Designing a nanobody against a Thalassobacter YbjN domain protein

The site on this YbjN domain-containing protein from Thalassobacter mixes aromatic side chains with many acidic ones, spread over strands and loops. Covering it strips water from charged and polar groups, and a binder has to offer something in return. The structures described here and the effect of every mutation are computed predictions, not measurements.

Target sequence: MRRTLLLLSFFLFSATVAQAQSVDPARPFSVIKALQEMGYRAQLEVDSVGDPRIESQLEGVDYYIWFYGCTDNADCTSWKLSVGFDLNNGLTLQKANEWNSAKLMGSVYLDDESDPYLEHYIIAKGGVSGVLFEEMISRWSYAVSSFKDHINW

Starting nanobody: QVQLVETGGGLVQTGGSLRLSCKASGRGIRLYAMGWFRQAPGKERDFVAKITKKGDSTTYADSVKGRFTISRDNASNMVYLLMNNLKPEDTAVYYCAAVRRFGFSYDPKLIEEYWGQGTQVTVSS

Residues are numbered sequentially along each chain, not by an antibody scheme, and all mutations are in the binder. At the start, Lys53 and Lys54 in the binder's CDR2 loop pair with target Asp115. In CDR3, Phe102 and Leu110 rest against target Trp66, Lys109 pairs with target Asp47 and Asp51, and Glu112 with target Arg53.

The first design changes Thr52 to His and Gly103 to Met. The threonine lies against target Glu113, and the glycine grazes target Tyr117. The pair scores far below the start and is dropped. No reliable placement on the target emerges; added bulk at either position could be responsible.

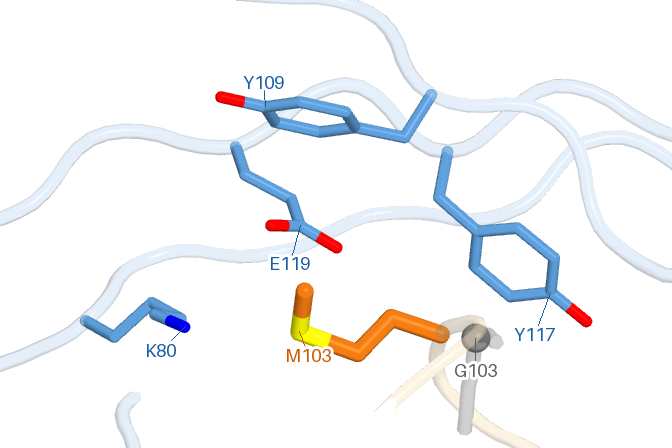
Gly103 to Met near target Tyr109 and Tyr117, with the old residue gray, the new one orange and the target's residues blue. These views use one predicted model apiece and draw its polar contacts as dashes; the discussion ignores those that don't recur across predictions.

Next comes Lys53 to Arg, replacing a lysine paired with target Asp115. This is predicted to stabilize the complex and becomes the best design so far. The arginine forms salt bridges with target Asp111, Glu113 and Asp115, probably because its broad guanidinium group can serve several carboxylates at once. Binder Arg30 and Leu31 also engage target Asp86, while some CDR3 contacts lapse.

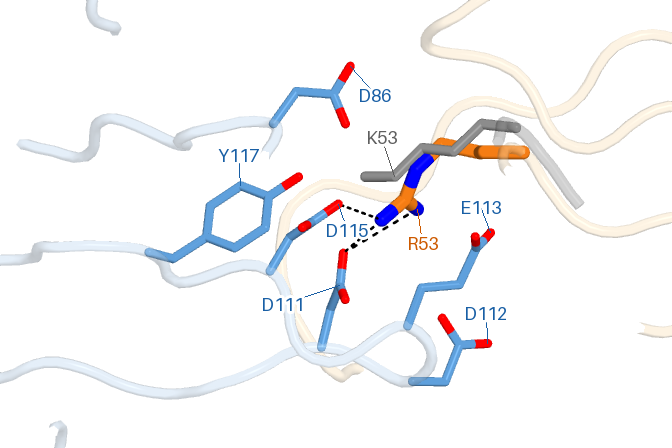
Lys53 to Arg among target Asp111, Glu113 and Asp115.

Arg53 to Lys is then combined with Arg101 to Met and Leu110 to Asp. Binder Arg53 holds that acidic cluster, Arg101 skims target Tyr117, and Leu110 covers target Trp66. The result scores below the best design so far. Lys53 lacks the salt bridge to target Glu113, Met101 makes little contact, and Asp110 trades the tryptophan for polar bonds to target Tyr68 and Lys80. Either the lost bridge or the lost hydrophobic cover may explain it.

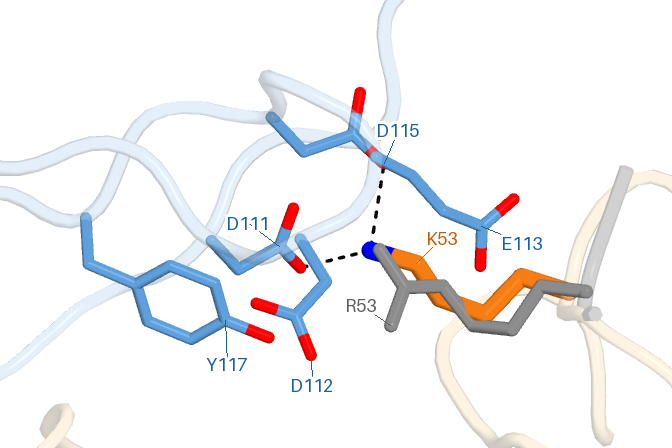
Arg53 to Lys beside target Asp111, Glu113 and Asp115.

The binder's own Glu113, which has no lasting contact with the target, is changed to Tyr. The prediction is essentially unchanged, and the glutamate stays. The tyrosine finds no partner either, suggesting that this position lies outside the interface.

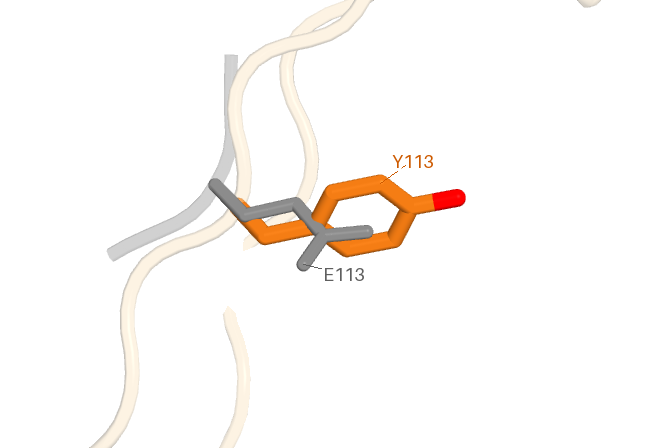
Binder Glu113 to Tyr, with no target residue near enough to show.

Phe104 to Lys replaces a ring lying against target Asp111 and Asp112. It is predicted to destabilize the complex greatly. The lysine forms no salt bridge with those acids, and instead leans on target Tyr109 and bonds to it through the backbone. A long side chain with an unpaired charge may be costly here.

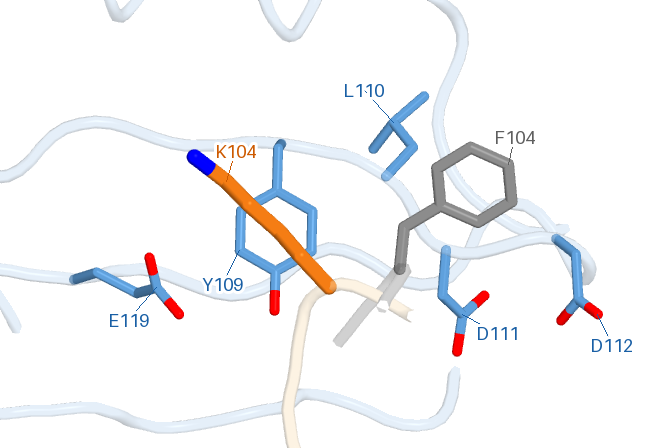
Phe104 to Lys near target Tyr109, Asp111 and Asp112.

Another design pairs Lys54 to Phe with Phe102 to Leu. The lysine bonds to target Glu113 and Asp115, and the phenylalanine sits against target Tyr64 and Trp66. This scores far below the best design so far, with no dependable arrangement of the complex. Removing a charge from the acidic patch and shrinking an aromatic contact are both plausible causes.

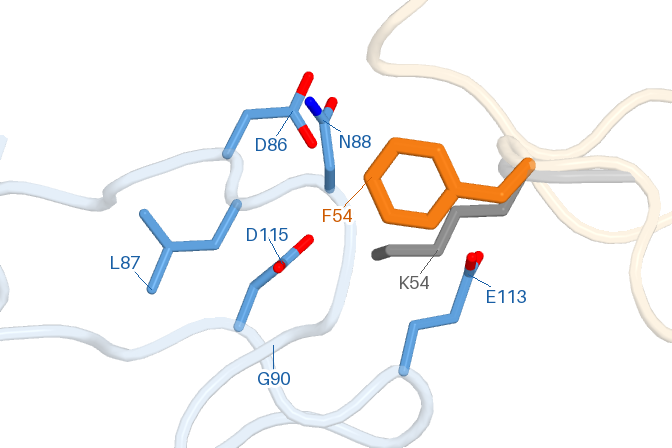
Lys54 to Phe, overlaid on the earlier design's pose, near target Leu87, Glu113 and Asp115.

Phe102 to Trp, Pro108 to Lys and Leu110 to Met come together. Phe102 and Leu110 share target Trp66, while the proline brushes target Ser48 and Val49. A large destabilization is predicted, and the binder's position becomes uncertain. The larger ring may not fit, or the loop may need the proline's stiffness, but the mutations cannot be judged separately.

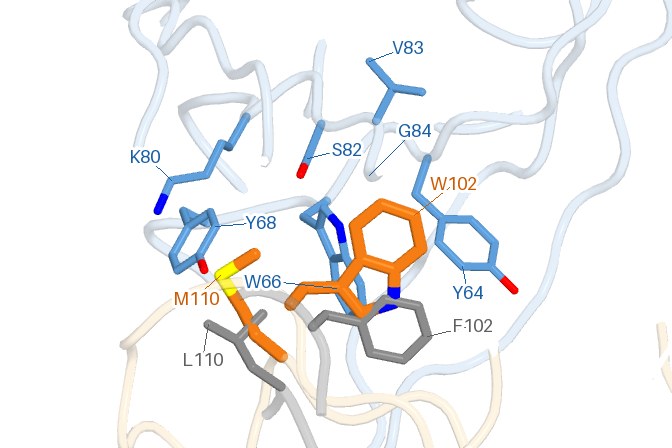
Phe102 to Trp and Leu110 to Met by target Tyr64, Trp66 and Tyr68.

The next design carries Ser57 to Thr, Arg101 to Ile and Phe104 to Asn. The serine has no regular partner, the arginine skims target Tyr117, and the phenylalanine lies on target Asp111 and Asp112. It scores above the best design so far, and all three mutations join Arg53. Asn104 hydrogen-bonds to target Tyr109, while Thr57 and Ile101 touch as little as their predecessors. Binder Asp107, Pro108 and Lys109 recover contacts with target Tyr68, Ser48 and Asp47, respectively. A small neutral amide may suit this polar spot better than a ring or a lysine, though its contribution is not isolated.

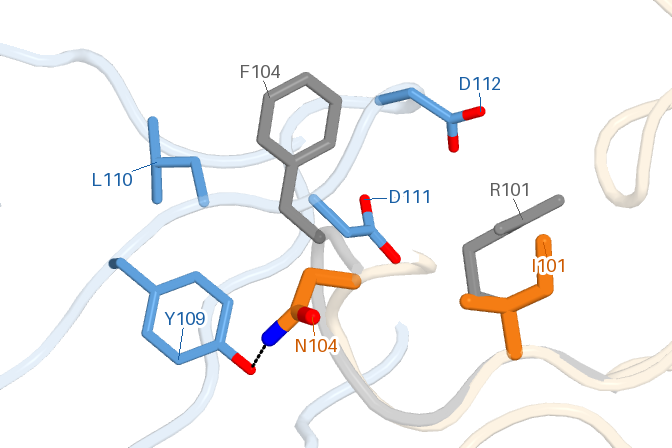
Phe104 to Asn and Arg101 to Ile, with target Tyr109, Asp111 and Asp112.

Ile111 to Leu alters a residue whose backbone bonds to target Ser48. The change is predicted to destabilize the complex and is not kept. That bond survives, while some CDR1 and CDR2 contacts rearrange. Nothing local explains the result.

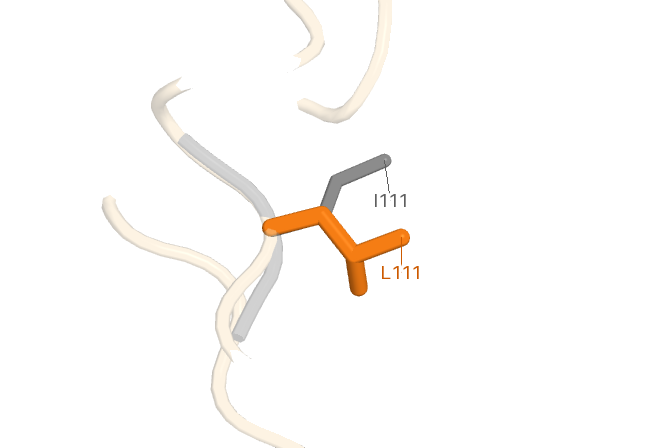
Ile111 to Leu, with no target residue within drawing range.

Leu31 to Ile is tried with Asp56 to Ser. The leucine rests on target Asp86, and the aspartate sits close to the like charge of target Glu113. Together they are predicted to stabilize the complex, and both are carried forward. Ile31 makes no lasting contact, Ser56 only grazes the glutamate, and binder Arg100 gains a hydrogen bond to target Tyr64. Relief of charge repulsion is a likely reason, even though binder Lys54 loses its salt bridge to the same glutamate, but neither mutation is tested alone.

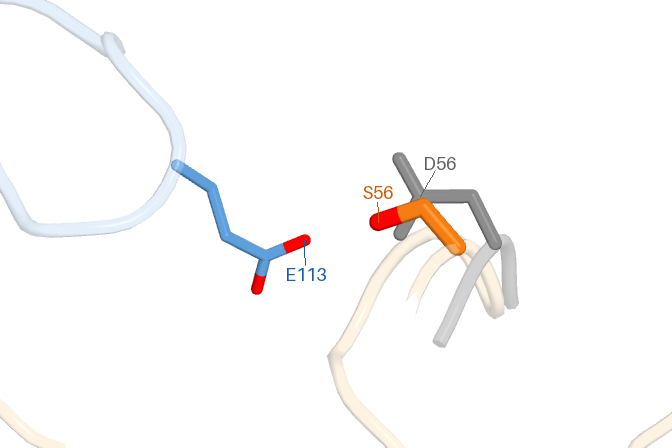
Asp56 to Ser beside target Glu113.

Ile31 to Leu and Arg53 to Lys then restore two starting residues. The isoleucine has no steady partner, whereas the arginine bridges target Asp111, Glu113 and Asp115. The design scores far below the best so far. Both replacements make only glancing contact, and binder Lys54 loses a backbone bond to target Glu113. This agrees with the earlier single mutation in favoring arginine at position 53.

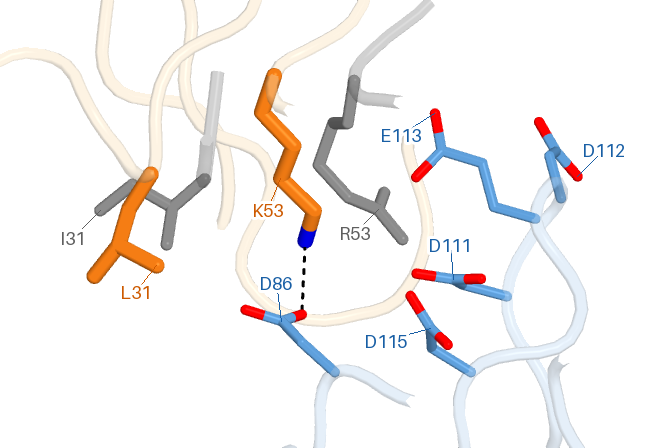
Arg53 to Lys and Ile31 to Leu near target Asp86, Glu113 and Asp115.

Arg100 to Ser and Glu112 to Leu replace the partners of target Tyr64 and target Arg53, respectively. The predicted destabilization is large, and the binder has no well-defined position. Leucine cannot balance the target arginine's charge and serine is probably too short to reach the tyrosine, so either could contribute.

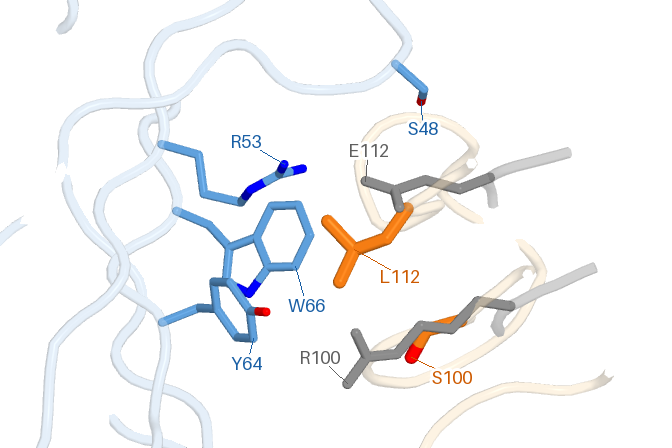
Glu112 to Leu and Arg100 to Ser, with target Arg53, Tyr64 and Trp66.

Ser56 to Arg and Gly103 to Ile enlarge two residues in light contact, the serine with target Glu113 and the glycine with target Tyr109, Asp111 and Tyr117. This scores below the best design so far. Arg56 hydrogen-bonds to target Asn88 and Asn89, and Ile103 settles against both tyrosines, but binder Asn104 loses its bond to target Tyr109. The new contacts may not repay the disturbance to that neighbor.

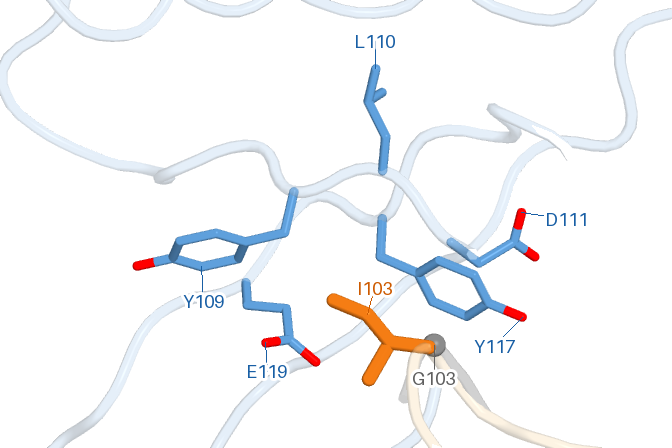
Gly103 to Ile beside target Tyr109 and Tyr117.

Arg53 to Met, at the target's acidic cluster, is combined with Gly103 to Arg, beside the same tyrosines. The complex is predicted to be much less stable. Met53 holds no steady contact. Arg103 lies on the tyrosines and pairs with target Glu119, but it also approaches the positive target Lys80, and the Asn104 bond disappears. Losing the charge at position 53 probably accounts for part of the drop.

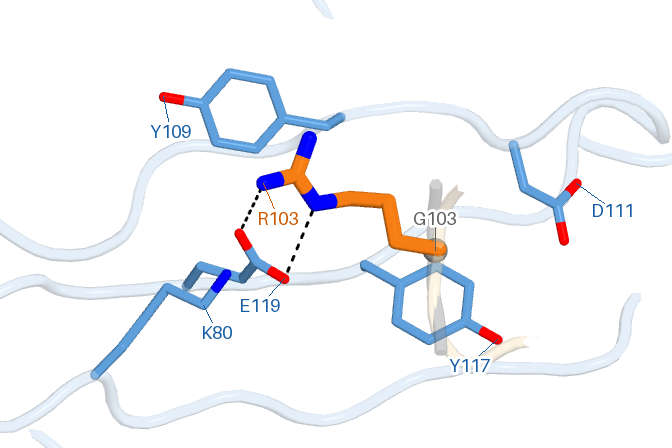
Gly103 to Arg among target Lys80, Tyr109, Tyr117 and Glu119.

Phe102 to Tyr and Glu112 to Asp modify the ring against target Tyr64 and Trp66 and the acid paired with target Arg53. The design scores below the best so far. Both new residues keep those contacts, yet binder Lys109 loses its hold on target Ser48 and Trp66, and Asn104 its bond to target Tyr109. The shorter acid may pull the loop out of place to reach its partner.

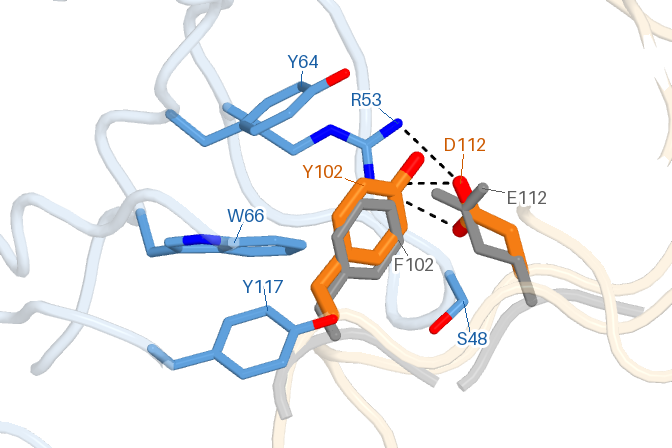
Phe102 to Tyr and Glu112 to Asp, with target Arg53, Tyr64 and Trp66.

Phe102 to Tyr is then made alone, at the same aromatic contact. It scores about level with the best design so far, which keeps its phenylalanine. The tyrosine still rests on target Tyr64 and Trp66, although binder Arg100 loses its hydrogen bond. The hydroxyl seems tolerated, which points to the aspartate, alone or in combination, as the previous design's liability.

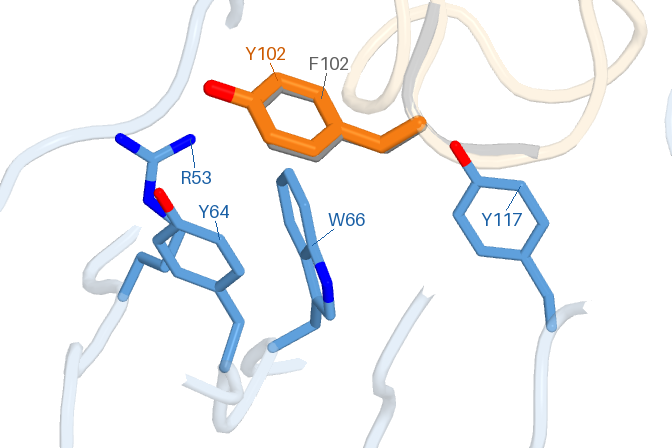
Phe102 to Tyr against target Tyr64 and Trp66.

Glu112 to Tyr changes only the partner of target Arg53. It is predicted to destabilize the complex severely, leaving no trustworthy binding geometry. Together with the leucine and aspartate variants, this suggests that the position needs both a negative charge and glutamate's reach.

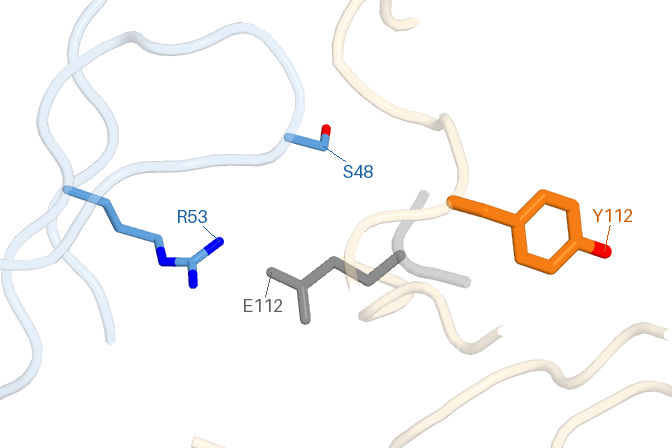
Glu112 to Tyr near target Ser48 and Arg53.

Thr52 to Val is paired with Gly103 to Arg. The threonine lies against target Glu113, and the glycine skims target Tyr109, Asp111 and Tyr117. The pair scores below the best design so far. Valine keeps the threonine's contact, while Arg103 again pairs with target Glu119 near target Lys80, and the Asn104 bond is again lost. A large side chain at position 103 may be incompatible with that bond.

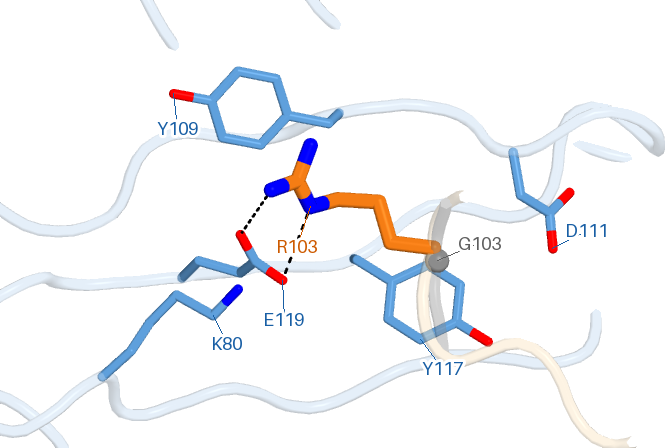
Gly103 to Arg, with target Lys80, Tyr109 and Glu119.

The best design overall carries Leu31 to Ile, Lys53 to Arg, Asp56 to Ser, Ser57 to Thr, Arg101 to Ile and Phe104 to Asn. It scores far above the start, and its interface is predicted with confidence.

Final sequence: QVQLVETGGGLVQTGGSLRLSCKASGRGIRIYAMGWFRQAPGKERDFVAKITRKGSTTTYADSVKGRFTISRDNASNMVYLLMNNLKPEDTAVYYCAAVRIFGNSYDPKLIEEYWGQGTQVTVSS

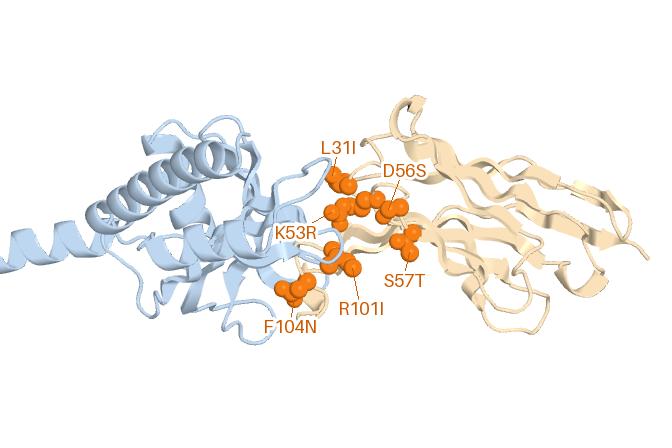
The final complex, with the target pale blue, the binder pale orange and the side chains that differ from the start as orange spheres.

The predictions favor a binder that meets the target's acidic patch with positive charge from CDR2: arginine at 53, the clearest single gain, with lysine at 54 and probably a small neutral residue at 56. In CDR3 they favor phenylalanine or tyrosine at 102 against target Tyr64 and Trp66, glycine at 103, asparagine at 104 facing target Tyr109, and glutamate at 112 opposite target Arg53. Isoleucine is preferred to leucine at 111. Binder Arg30, Arg100, Asp107, Lys109 and Leu110 also carry the modelled interface, though none is varied alone.

The changes to avoid, on these predictions, are replacing binder Arg53, shortening or neutralizing Glu112, and placing lysine at 104. Every design with a bulky residue at 103 also scores lower, although each carries a second mutation. On this surface, a new contact is no guarantee of predicted stability when existing ones are lost along with it.